# Reading a Nanobody Interface on Carbamoyl-Phosphate Synthase

Our target comes from bacterial glutamine-hydrolyzing carbamoyl-phosphate synthase: MDAVRNVSTKISYGIEGSGKHVAILDFGIKQNIINCFKARGCKITVFNGFTSAKDVLAVNPDLVFLSNGPGDPADLVEVIEVMKELVSKVPITGICLGHQLLAIALGGKTSKLKFGHRGCNHPVKDLEENKVYITSQNHGYYVSELPKEMKVTHLSVNDGTIEGMRHNKLPIFSVQFHPEACPGPKDIEVIFDKFLQVN

Our starting binder is a 120-residue nanobody: EVQLVESGGGVVQPGGSLRLSCAASGFTVSDHSLYWYRQAAGIERELIAAIDEGGTTWYVDSVKGRFTISRDNSENTMYLQMNSLRAEDTGLYYCATIARNSSGLLRVYWGQGTLVTVSS

Predicted structure:
């Protein structure tokens, strides 16, 4: 809890754009995530991570993005409650911590990795495209169980952990890895196109 | 309860063949994506082959053309046919699937592994 409060923006701010309006809940967001949305022409509103669902919805976003951040997702109870309020009202996407919080909000579970996934050479199988991407990862927790309305979209090549999820009905898609932090080929940045196309 | 049991491992000379089996219980193999992983000593597991519900397959480059994943729905069993085996294919071979637990939540299930040794 304290870690996210220490790294989240204190004051909401906006970035102009002519494309889709992305409302970001900032849990310690990496700048290159913002850059990836900017590169796609998005209008962006960045909120403090503890912003209410009412205030987020008041800006009429085209989608909500849940950022990366530190700590155990299960400790962020008030953020999880906000996500439960948003789920049926707006498309939702997320990376890393945001992916984990969203899974918990939907009735899934997270577990701690013994050693974590850290580094820039972690292969992930995209089960929908039938293709492997090399990804950057930096996390100690993972989604160990998904609720019955969800499916697994990505799977770790090295240890078989869940690396991505999609809702069967609602416009929800999230990934565990960091598609914005690829030191090699930038082909994994296609994830940002998938976020903007979530339906 | 979902269970996966691998068999068919053994010692084989380079260039030889083995067929691994993964007997499934607690779910129907035709309704699930199925995976083979291998783990060499001192290295993390590696996904080497997959087959989805519709029969579409995937292979890592190092095994393409040599390994074939398949399933037999009447036996509720997945197979890995391994041809033209090389020393670097030595390792523990695991089958895996994504299936629902007793509470209806999806998780990844693993077998205990079967050892393949390729030695001259």
């Amino acid at each position: 809890m304290d870690a996210v409060r220490n790294v989240s923006t204190k004051i909401s701010y906006g970035i102009e754009g002519s494309g889709k309006h992305v409302a970001i809940l900032d849990f310690g967001i990496k700048q290159n995530i913002i850059n990836c949305f900017k590169a796609r022409g998005c209008k962006i509103t960045v909120f403090n991570g503890f912003t209410s669902a009412k205030d987020v919805l008041a800006v009429n976003p085209d989608l909500v993005f849940l950022s990366n951040g530190p700590g155990d997702p299960a400790d962020l109870v008030e953020v999880i409650e906000v996500m439960k309020e948003l789920v049926s009202k707006v498309p939702i996407t997320g990376i890393c911590l945001g992916h984990q919080l969203l899974a918990i909000a939907l009735g899934g579970k997270t577990s701690k990795l013994k050693f974590g996934h850290r580094g820039c050479n972690h292969p992930v199988k995209d089960l929908e495209e039938n293709k492997v991407y090399i990804t950057s990862q930096n996390h100690g927790y993972y989604v160990s169980e998904l609720p019955k309305e969800m499916k697994v979209t990505h799977l770790s090549v090295n240890d078989g952990t869940i690396e991505g999820m999609r809702h069967n009905k609602l416009p929800i898609f999230s990934v565990q890895f960091h598609p914005e932090a690829c030191p090699g080929p930038k082909d994994i940045e296609v994830i940002f196109d998938k976020f903007l196309q979530v339906n | 309860e979902v269970q996966l049991v691998e068999s068919g491992g053994g010692v084989v000379q380079p260039g030889g063949s083995l067929r691994l089996s993964c007997a499934a219980s607690g779910f129907t193999v035709s309704d699930h994506s199925l995976y083979w992983y291998r783990q060499a000593a001192g290295i993390e597991r590696e996904l080497i082959a997959a087959i989805d519900e519709g029969g579409t397959t995937w292979y890592v480059d190092s095994v393409k053309g040599r390994f074939t994943i398949s399933r037999d729905n009447s036996e509720n069993t997945m197979y890995l046919q391994m041809n033209s085996l090389r020393a670097e294919d030595t390792g523990l071979y695991y089958c895996a699937t994504i299936a629902r637990n007793s509470s209806g939540l999806l998780r990844v299930y693993w077998g205990q592994g079967t050892l393949v040794t390729v030695s001259s």

The site combines strands and loops. The binder's framework lies against target residues S156 to G160, while CDR1 meets target L127 and L155, and CDR2 meets target K125, N130 and V132. CDR3 runs along target E145 to K148 and also reaches V152.

Every structure and verdict here reflects a computed view of the interface, with nothing measured in a lab. Numbering is sequential along each chain, rather than by an antibody scheme. Substitutions are always in the binder, and each variant is compared with the baseline, the best design so far.

## 1. R100W and G104Q

In CDR3, R100 rests against target K148 and hydrogen-bonds to its backbone, while G104 grazes the same lysine. What is your verdict on R100W with G104Q: a help, a hindrance, or neither?

A predicted hindrance, so the baseline stays. The variant has no reliable modelled placement. Losing arginine's flexible hydrogen-bond donor may matter, as may losing glycine's backbone freedom.

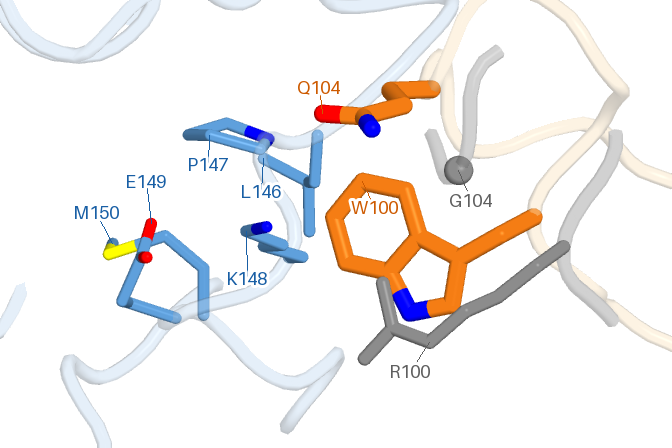
R100W and G104Q overlaid on the baseline pose near target K148, with old side chains gray, new ones orange and target residues blue. Each close-up shows one of several predicted models, with close polar atoms joined by dashes; the text follows the consensus of the predictions, so the two can differ.

## 2. T56V, N101I and L105E

T56 in CDR2 brushes target N130. In CDR3, N101 hydrogen-bonds to target E145, and L105 lies against target E145, L146 and P147. Which label fits T56V, N101I and L105E: beneficial, detrimental, or neutral?

Detrimental, by prediction, and we keep none. No dependable pose emerges, but isoleucine cannot make the side-chain hydrogen bond, and the new glutamate may repel target E145.

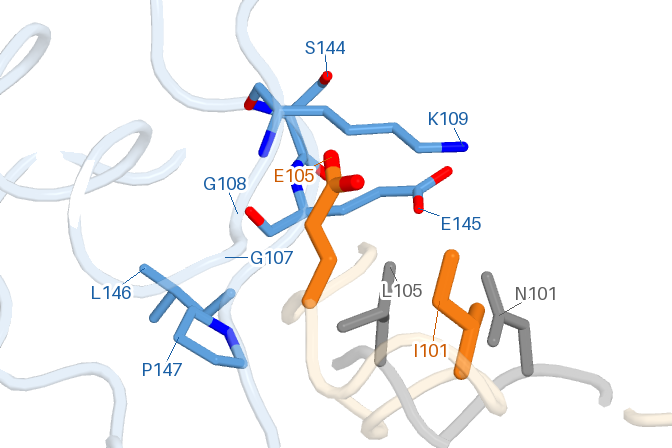
L105E and N101I overlaid on the baseline pose near target K109, E145 and P147.

## 3. L105F and V108I

L105 covers target E145 to P147, while V108, also in CDR3, skims target L155 and G160. Which direction does binding move with L105F and V108I?

Downward, in the prediction. Both substitutions preserve hydrophobic character, so added bulk may be the trouble, though there is no trustworthy pose to check.

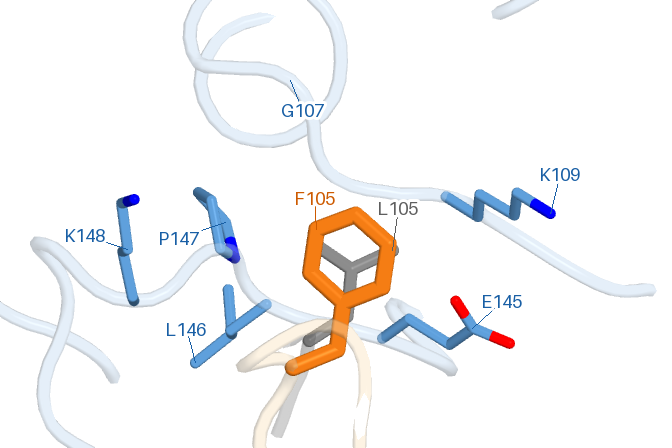
L105F beside target E145, L146 and P147.

## 4. Y35W, T56E and V108I

Y35 in CDR1 sits against target L127 and L155. T56 lightly touches target N130, as V108 does target L155 and G160. Would you call Y35W, T56E and V108I a help, a hindrance, or neither?

A computed hindrance, with the binder's placement uncertain. Tryptophan may fit the two target leucines less well than tyrosine, but we cannot separate its effect from the others.

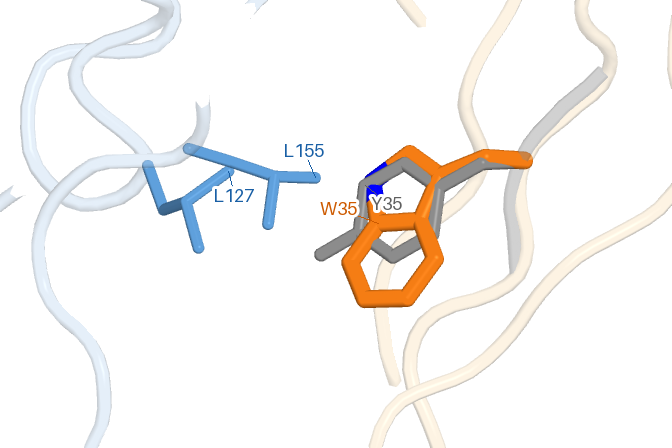
Y35W overlaid on the baseline pose near target L127 and L155.

## 5. L106W and V108Y

L106 in CDR3 shares a backbone-to-backbone hydrogen bond with target L146, and V108 just reaches target L155 and G160. Are L106W and V108Y beneficial, detrimental, or neutral?

Detrimental, as modelled, and the new contacts are unresolved. A backbone bond needs close approach, which two large aromatic side chains could obstruct.

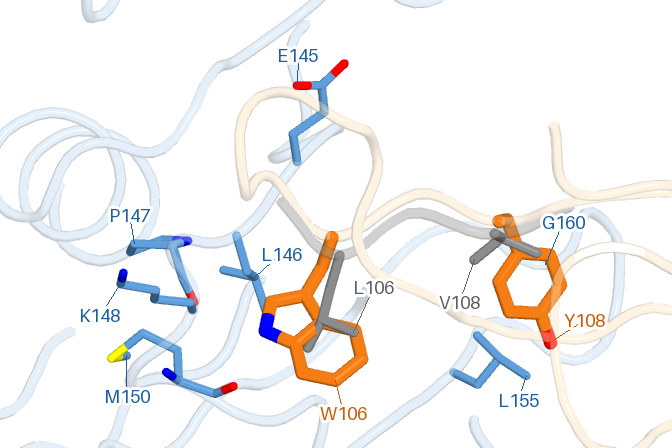
L106W and V108Y overlaid on the baseline pose near target L146, M150, L155 and G160.

## 6. W58H, L105H and V108Q

W58 in CDR2 spreads across target K125, N130 and V132. L105 meets target E145 to P147, and V108 grazes target L155 and G160. Which way does binding go with W58H, L105H and V108Q?

Predicted binding goes down, and no convincing pose forms. All three replacements are more polar, so they plausibly give up useful hydrophobic packing.

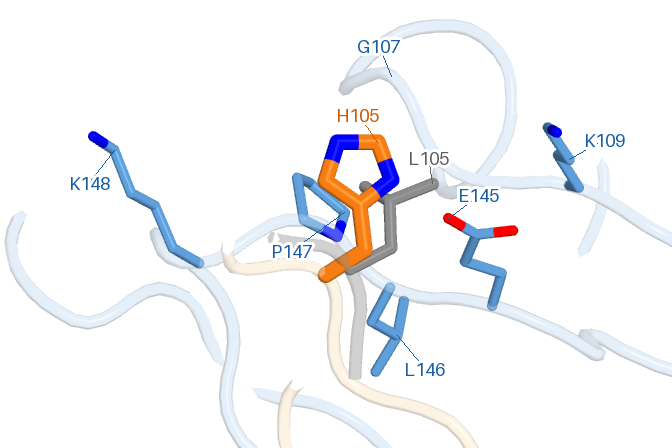
L105H beside target E145, L146 and P147.

## 7. T56L and W58V

In CDR2, T56 brushes target N130, while W58 covers that residue along with target K125 and V132. Your verdict on T56L with W58V: a help, a hindrance, or neither?

A hindrance, the prediction says. Without a reliable pose, we can only infer that valine is too small to replace the broad tryptophan ring.

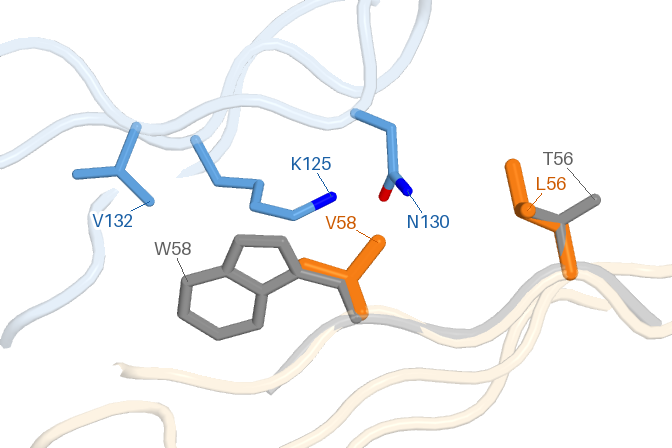
W58V and T56L overlaid on the baseline pose near target K125, N130 and V132.

## 8. N101D, L105I and L106F

N101 hydrogen-bonds to target E145, L105 rests on target E145 to P147, and L106 pairs its backbone with target L146. How would you label N101D, L105I and L106F: beneficial, detrimental, or neutral?

Detrimental in the computation, so the starting design remains our baseline. The placement is uncertain. Aspartate may repel target E145, and the reshaped hydrophobic side chains may also fit poorly.

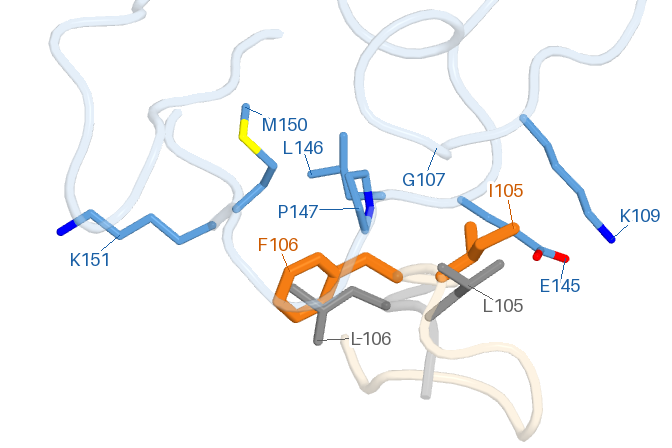
L106F and L105I overlaid on the baseline pose near target E145, L146, P147 and M150.

## 9. T28S, G54D and L106Q

Neither T28 in CDR1 nor G54 in CDR2 touches the target consistently. L106 has its backbone bond to target L146. Which direction does binding move with T28S, G54D and L106Q?

Upward, by a large predicted margin, and all three substitutions enter the baseline. Q106 keeps the backbone bond, nestles against target L146 and adds a hydrogen bond to the backbone of target M150.

Glutamine's amide can engage backbone groups in a way that leucine's side chain cannot. That makes it the likeliest contributor, since S28 and D54 form no lasting contacts, although this variant does not isolate it.

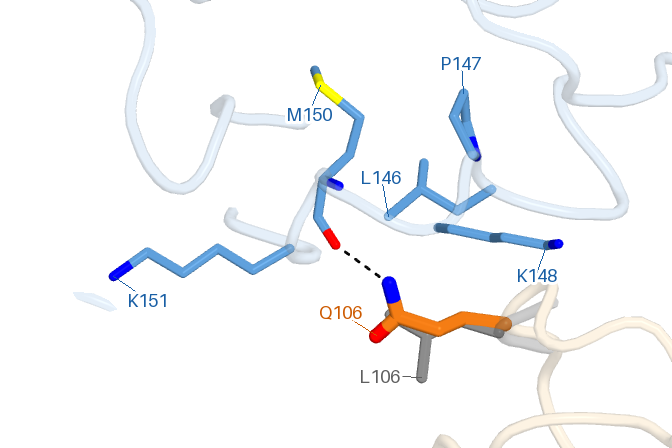
L106Q beside target L146, P147 and M150.

## 10. Y35W, L105W and V108T

In this baseline, Y35 contacts target L127 and L155, L105 contacts target E145 and P147, and V108 skims target L155, G160 and I162. Are Y35W, L105W and V108T a help, a hindrance, or neither?

A large predicted hindrance, and all are dropped. No dependable pose remains, perhaps because two tryptophans crowd surfaces that suit smaller residues.

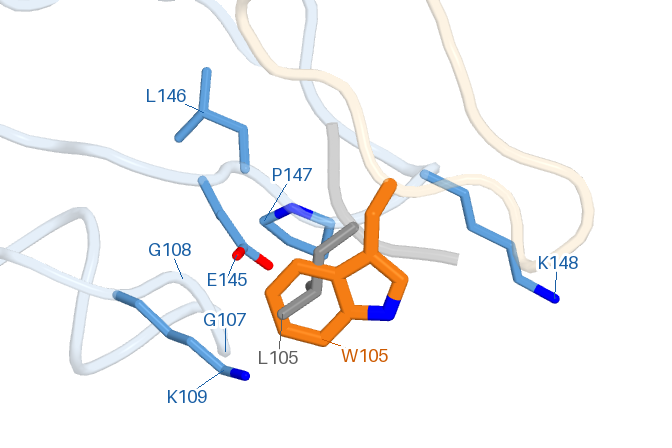
L105W beside target K109, E145 and P147.

## 11. I98M, Q106I and V108H

I98 in CDR3 leans on target V152, Q106 bonds to the backbone at target L146 and M150, and V108 brushes target L155, G160 and I162. Which label do I98M, Q106I and V108H earn: beneficial, detrimental, or neutral?

Strongly detrimental, as computed, with no settled placement. Isoleucine cannot supply glutamine's side-chain hydrogen bond, a plausible cost, though either companion substitution could contribute.

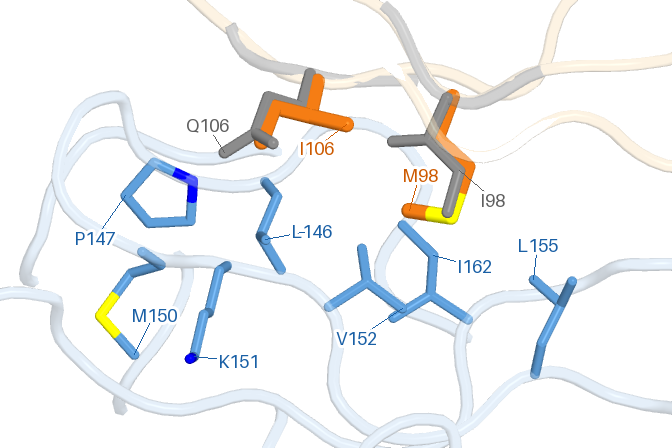
Q106I and I98M overlaid on the baseline pose near target L146, M150 and V152.

## 12. Y35V, W58Y and R100Y

Y35 covers target L127 and L155, W58 spans target K125, N130 and V132, and R100 bonds to the backbone of target K148. Where does binding go with Y35V, W58Y and R100Y?

Sharply downward, by prediction. The new contacts cannot be trusted, but shrinking two packing residues while removing arginine may weaken three parts of the interface at once.

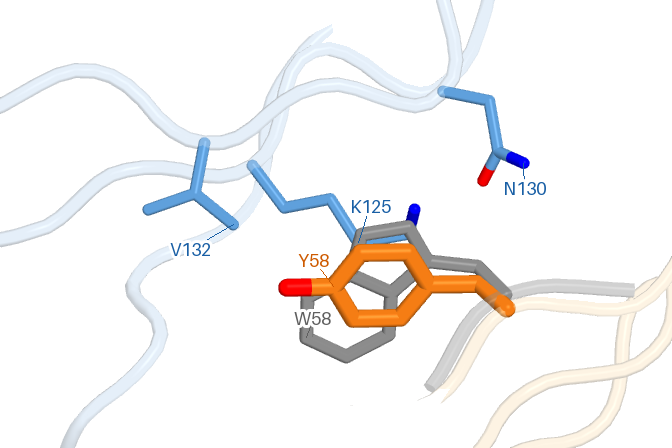
W58Y beside target K125, N130 and V132.

## 13. T56I and L105P

T56 makes glancing contact with target N130, and L105 lies against target E145 and P147. What do you say to T56I with L105P: a help, a hindrance, or neither?

A severe modelled hindrance, leaving no reliable pose. Proline restricts the backbone and might distort CDR3 right beside the hydrogen bonds of Q106.

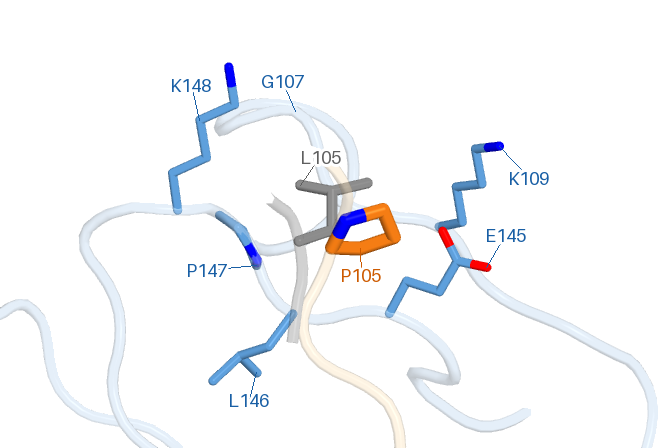
L105P overlaid on the baseline pose near target E145, L146 and P147.

## 14. L105Y and Q106A

L105 touches target E145 and P147, while Q106 rests on target L146 and bonds to the backbone there and at M150. Would you label L105Y with Q106A beneficial, detrimental, or neutral?

Strongly detrimental in the prediction, so the baseline holds. Y105 retains packing only with target P147, and A106 keeps only the backbone bond to target L146. Binder N101 also loses its bond to target E145.

Binder R100 gains a bond to the backbone of target M150, and binder R107 a salt bridge with target E145, but these apparently do not make up for the losses.

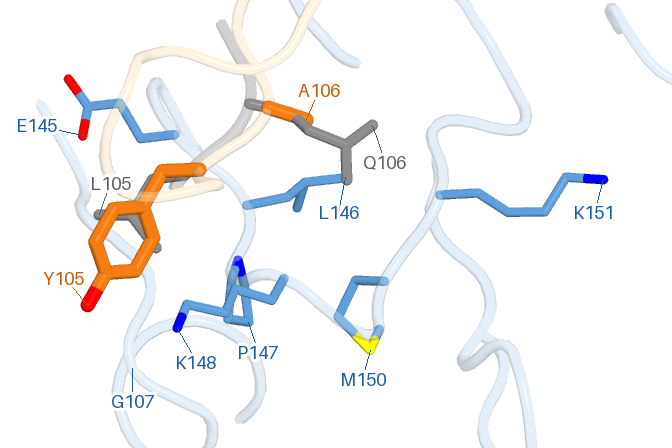
L105Y and Q106A beside target E145, L146, P147 and M150.

## 15. S28T and S33G

S28 and S33 both sit in CDR1 without persistent target contacts. Which direction does binding move with S28T, which restores the original threonine, and S33G?

Upward, as predicted, and both join the baseline. Neither new residue touches the target steadily, though binder L105 now also meets target K109. Glycine might let the loops settle differently, but the contacts at the substituted positions do not explain the gain.

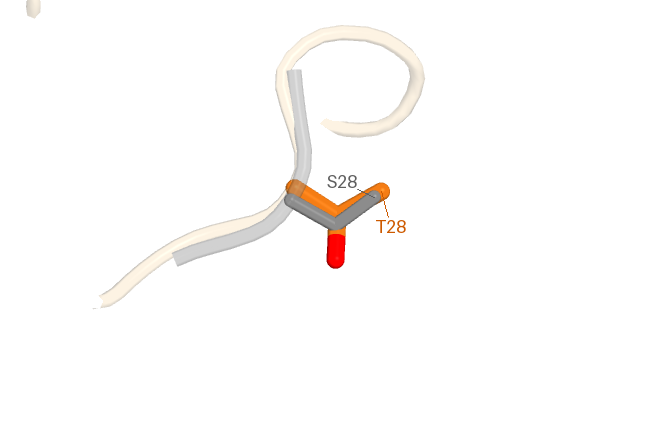
S28T, with no target residue close enough to be drawn.

## 16. G33S, D54G and Q106S

G33 and D54 have no consistent target partners. Q106 lies against target L146 and now bonds to the target backbone at L146, P147 and M150. Your verdict on G33S, D54G and Q106S: a help, a hindrance, or neither?

A predicted hindrance, and we keep none. S106 retains only the backbone bond to target L146. Serine is polar but probably too short to reach glutamine's other partners, and the two reversions may also contribute.

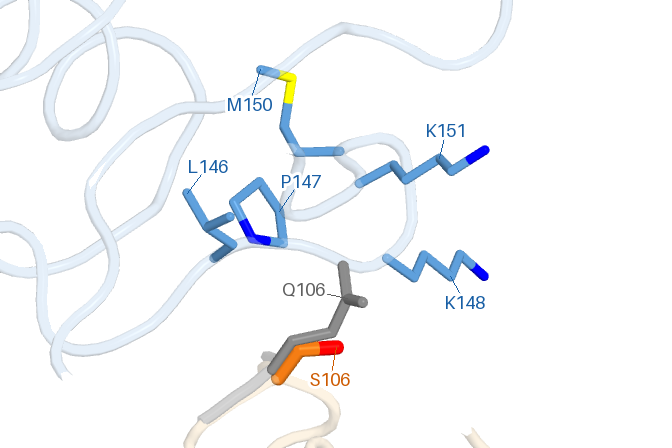
Q106S beside target L146, P147 and M150.

## 17. R100W and N101E

R100 hydrogen-bonds to the backbone of target K148, and N101 to target E145. Are R100W and N101E beneficial, detrimental, or neutral?

Detrimental, as modelled, so the baseline stands. W100 rests against target K148 without the hydrogen bond, and E101 has no lasting contact, possibly because target E145 repels it. Elsewhere, binder E53 gains a salt bridge with target K151 and binder R107 meets target E145, while binder Y37 loses its packing against target V157.

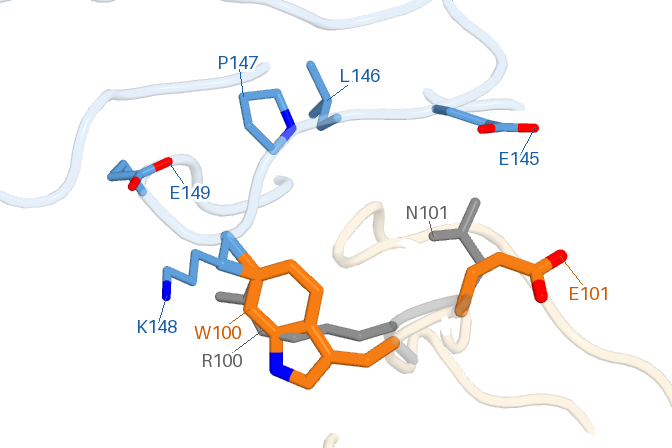
R100W and N101E beside target E145, P147 and K148.

## What does this target want from a binder?

The best design is variant 15, which differs from the start by S33G, G54D and L106Q. It has a confidently modelled interface and is predicted to bind far better than the starting design.

Its sequence is: EVQLVESGGGVVQPGGSLRLSCAASGFTVSDHGLYWYRQAAGIERELIAAIDEDGTTWYVDSVKGRFTISRDNSENTMYLQMNSLRAEDTGLYYCATIARNSSGLQRVYWGQGTLVTVSS

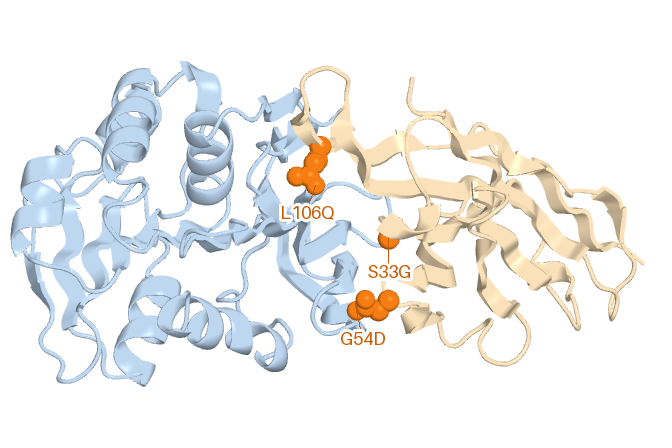
The whole final complex, with the target pale blue, the binder pale orange and the side chains that differ from the start as orange spheres.

The predictions favor a CDR3 that hydrogen-bonds to the target's backbone. Glutamine at binder position 106 appears to have both the reach and the polarity to engage target P147 and M150 while its own backbone pairs with target L146. Nearby, they favor arginine at 100 for the backbone of target K148, neutral asparagine at 101 for target E145, and leucine at 105 against target K109, E145 and P147.

The favored packing comes from binder Y35 on target L127 and L155, binder W58 across target K125, N130 and V132, and binder I98 on target V152. Framework residues Y37, E44, L47 and W110 hold target S156 to G160, although no variant tests them. Binder G33 and D54 arrive with improvements, but their roles remain unexplained.

The predictions disfavor acidic residues facing target E145, short or hydrophobic replacements for binder Q106, and smaller residues in place of binder W58. Every variant that alters binder position 35, 56, 105 or 108 also fares worse. Because those substitutions always come with others, treat each as a caution rather than a rule about one position.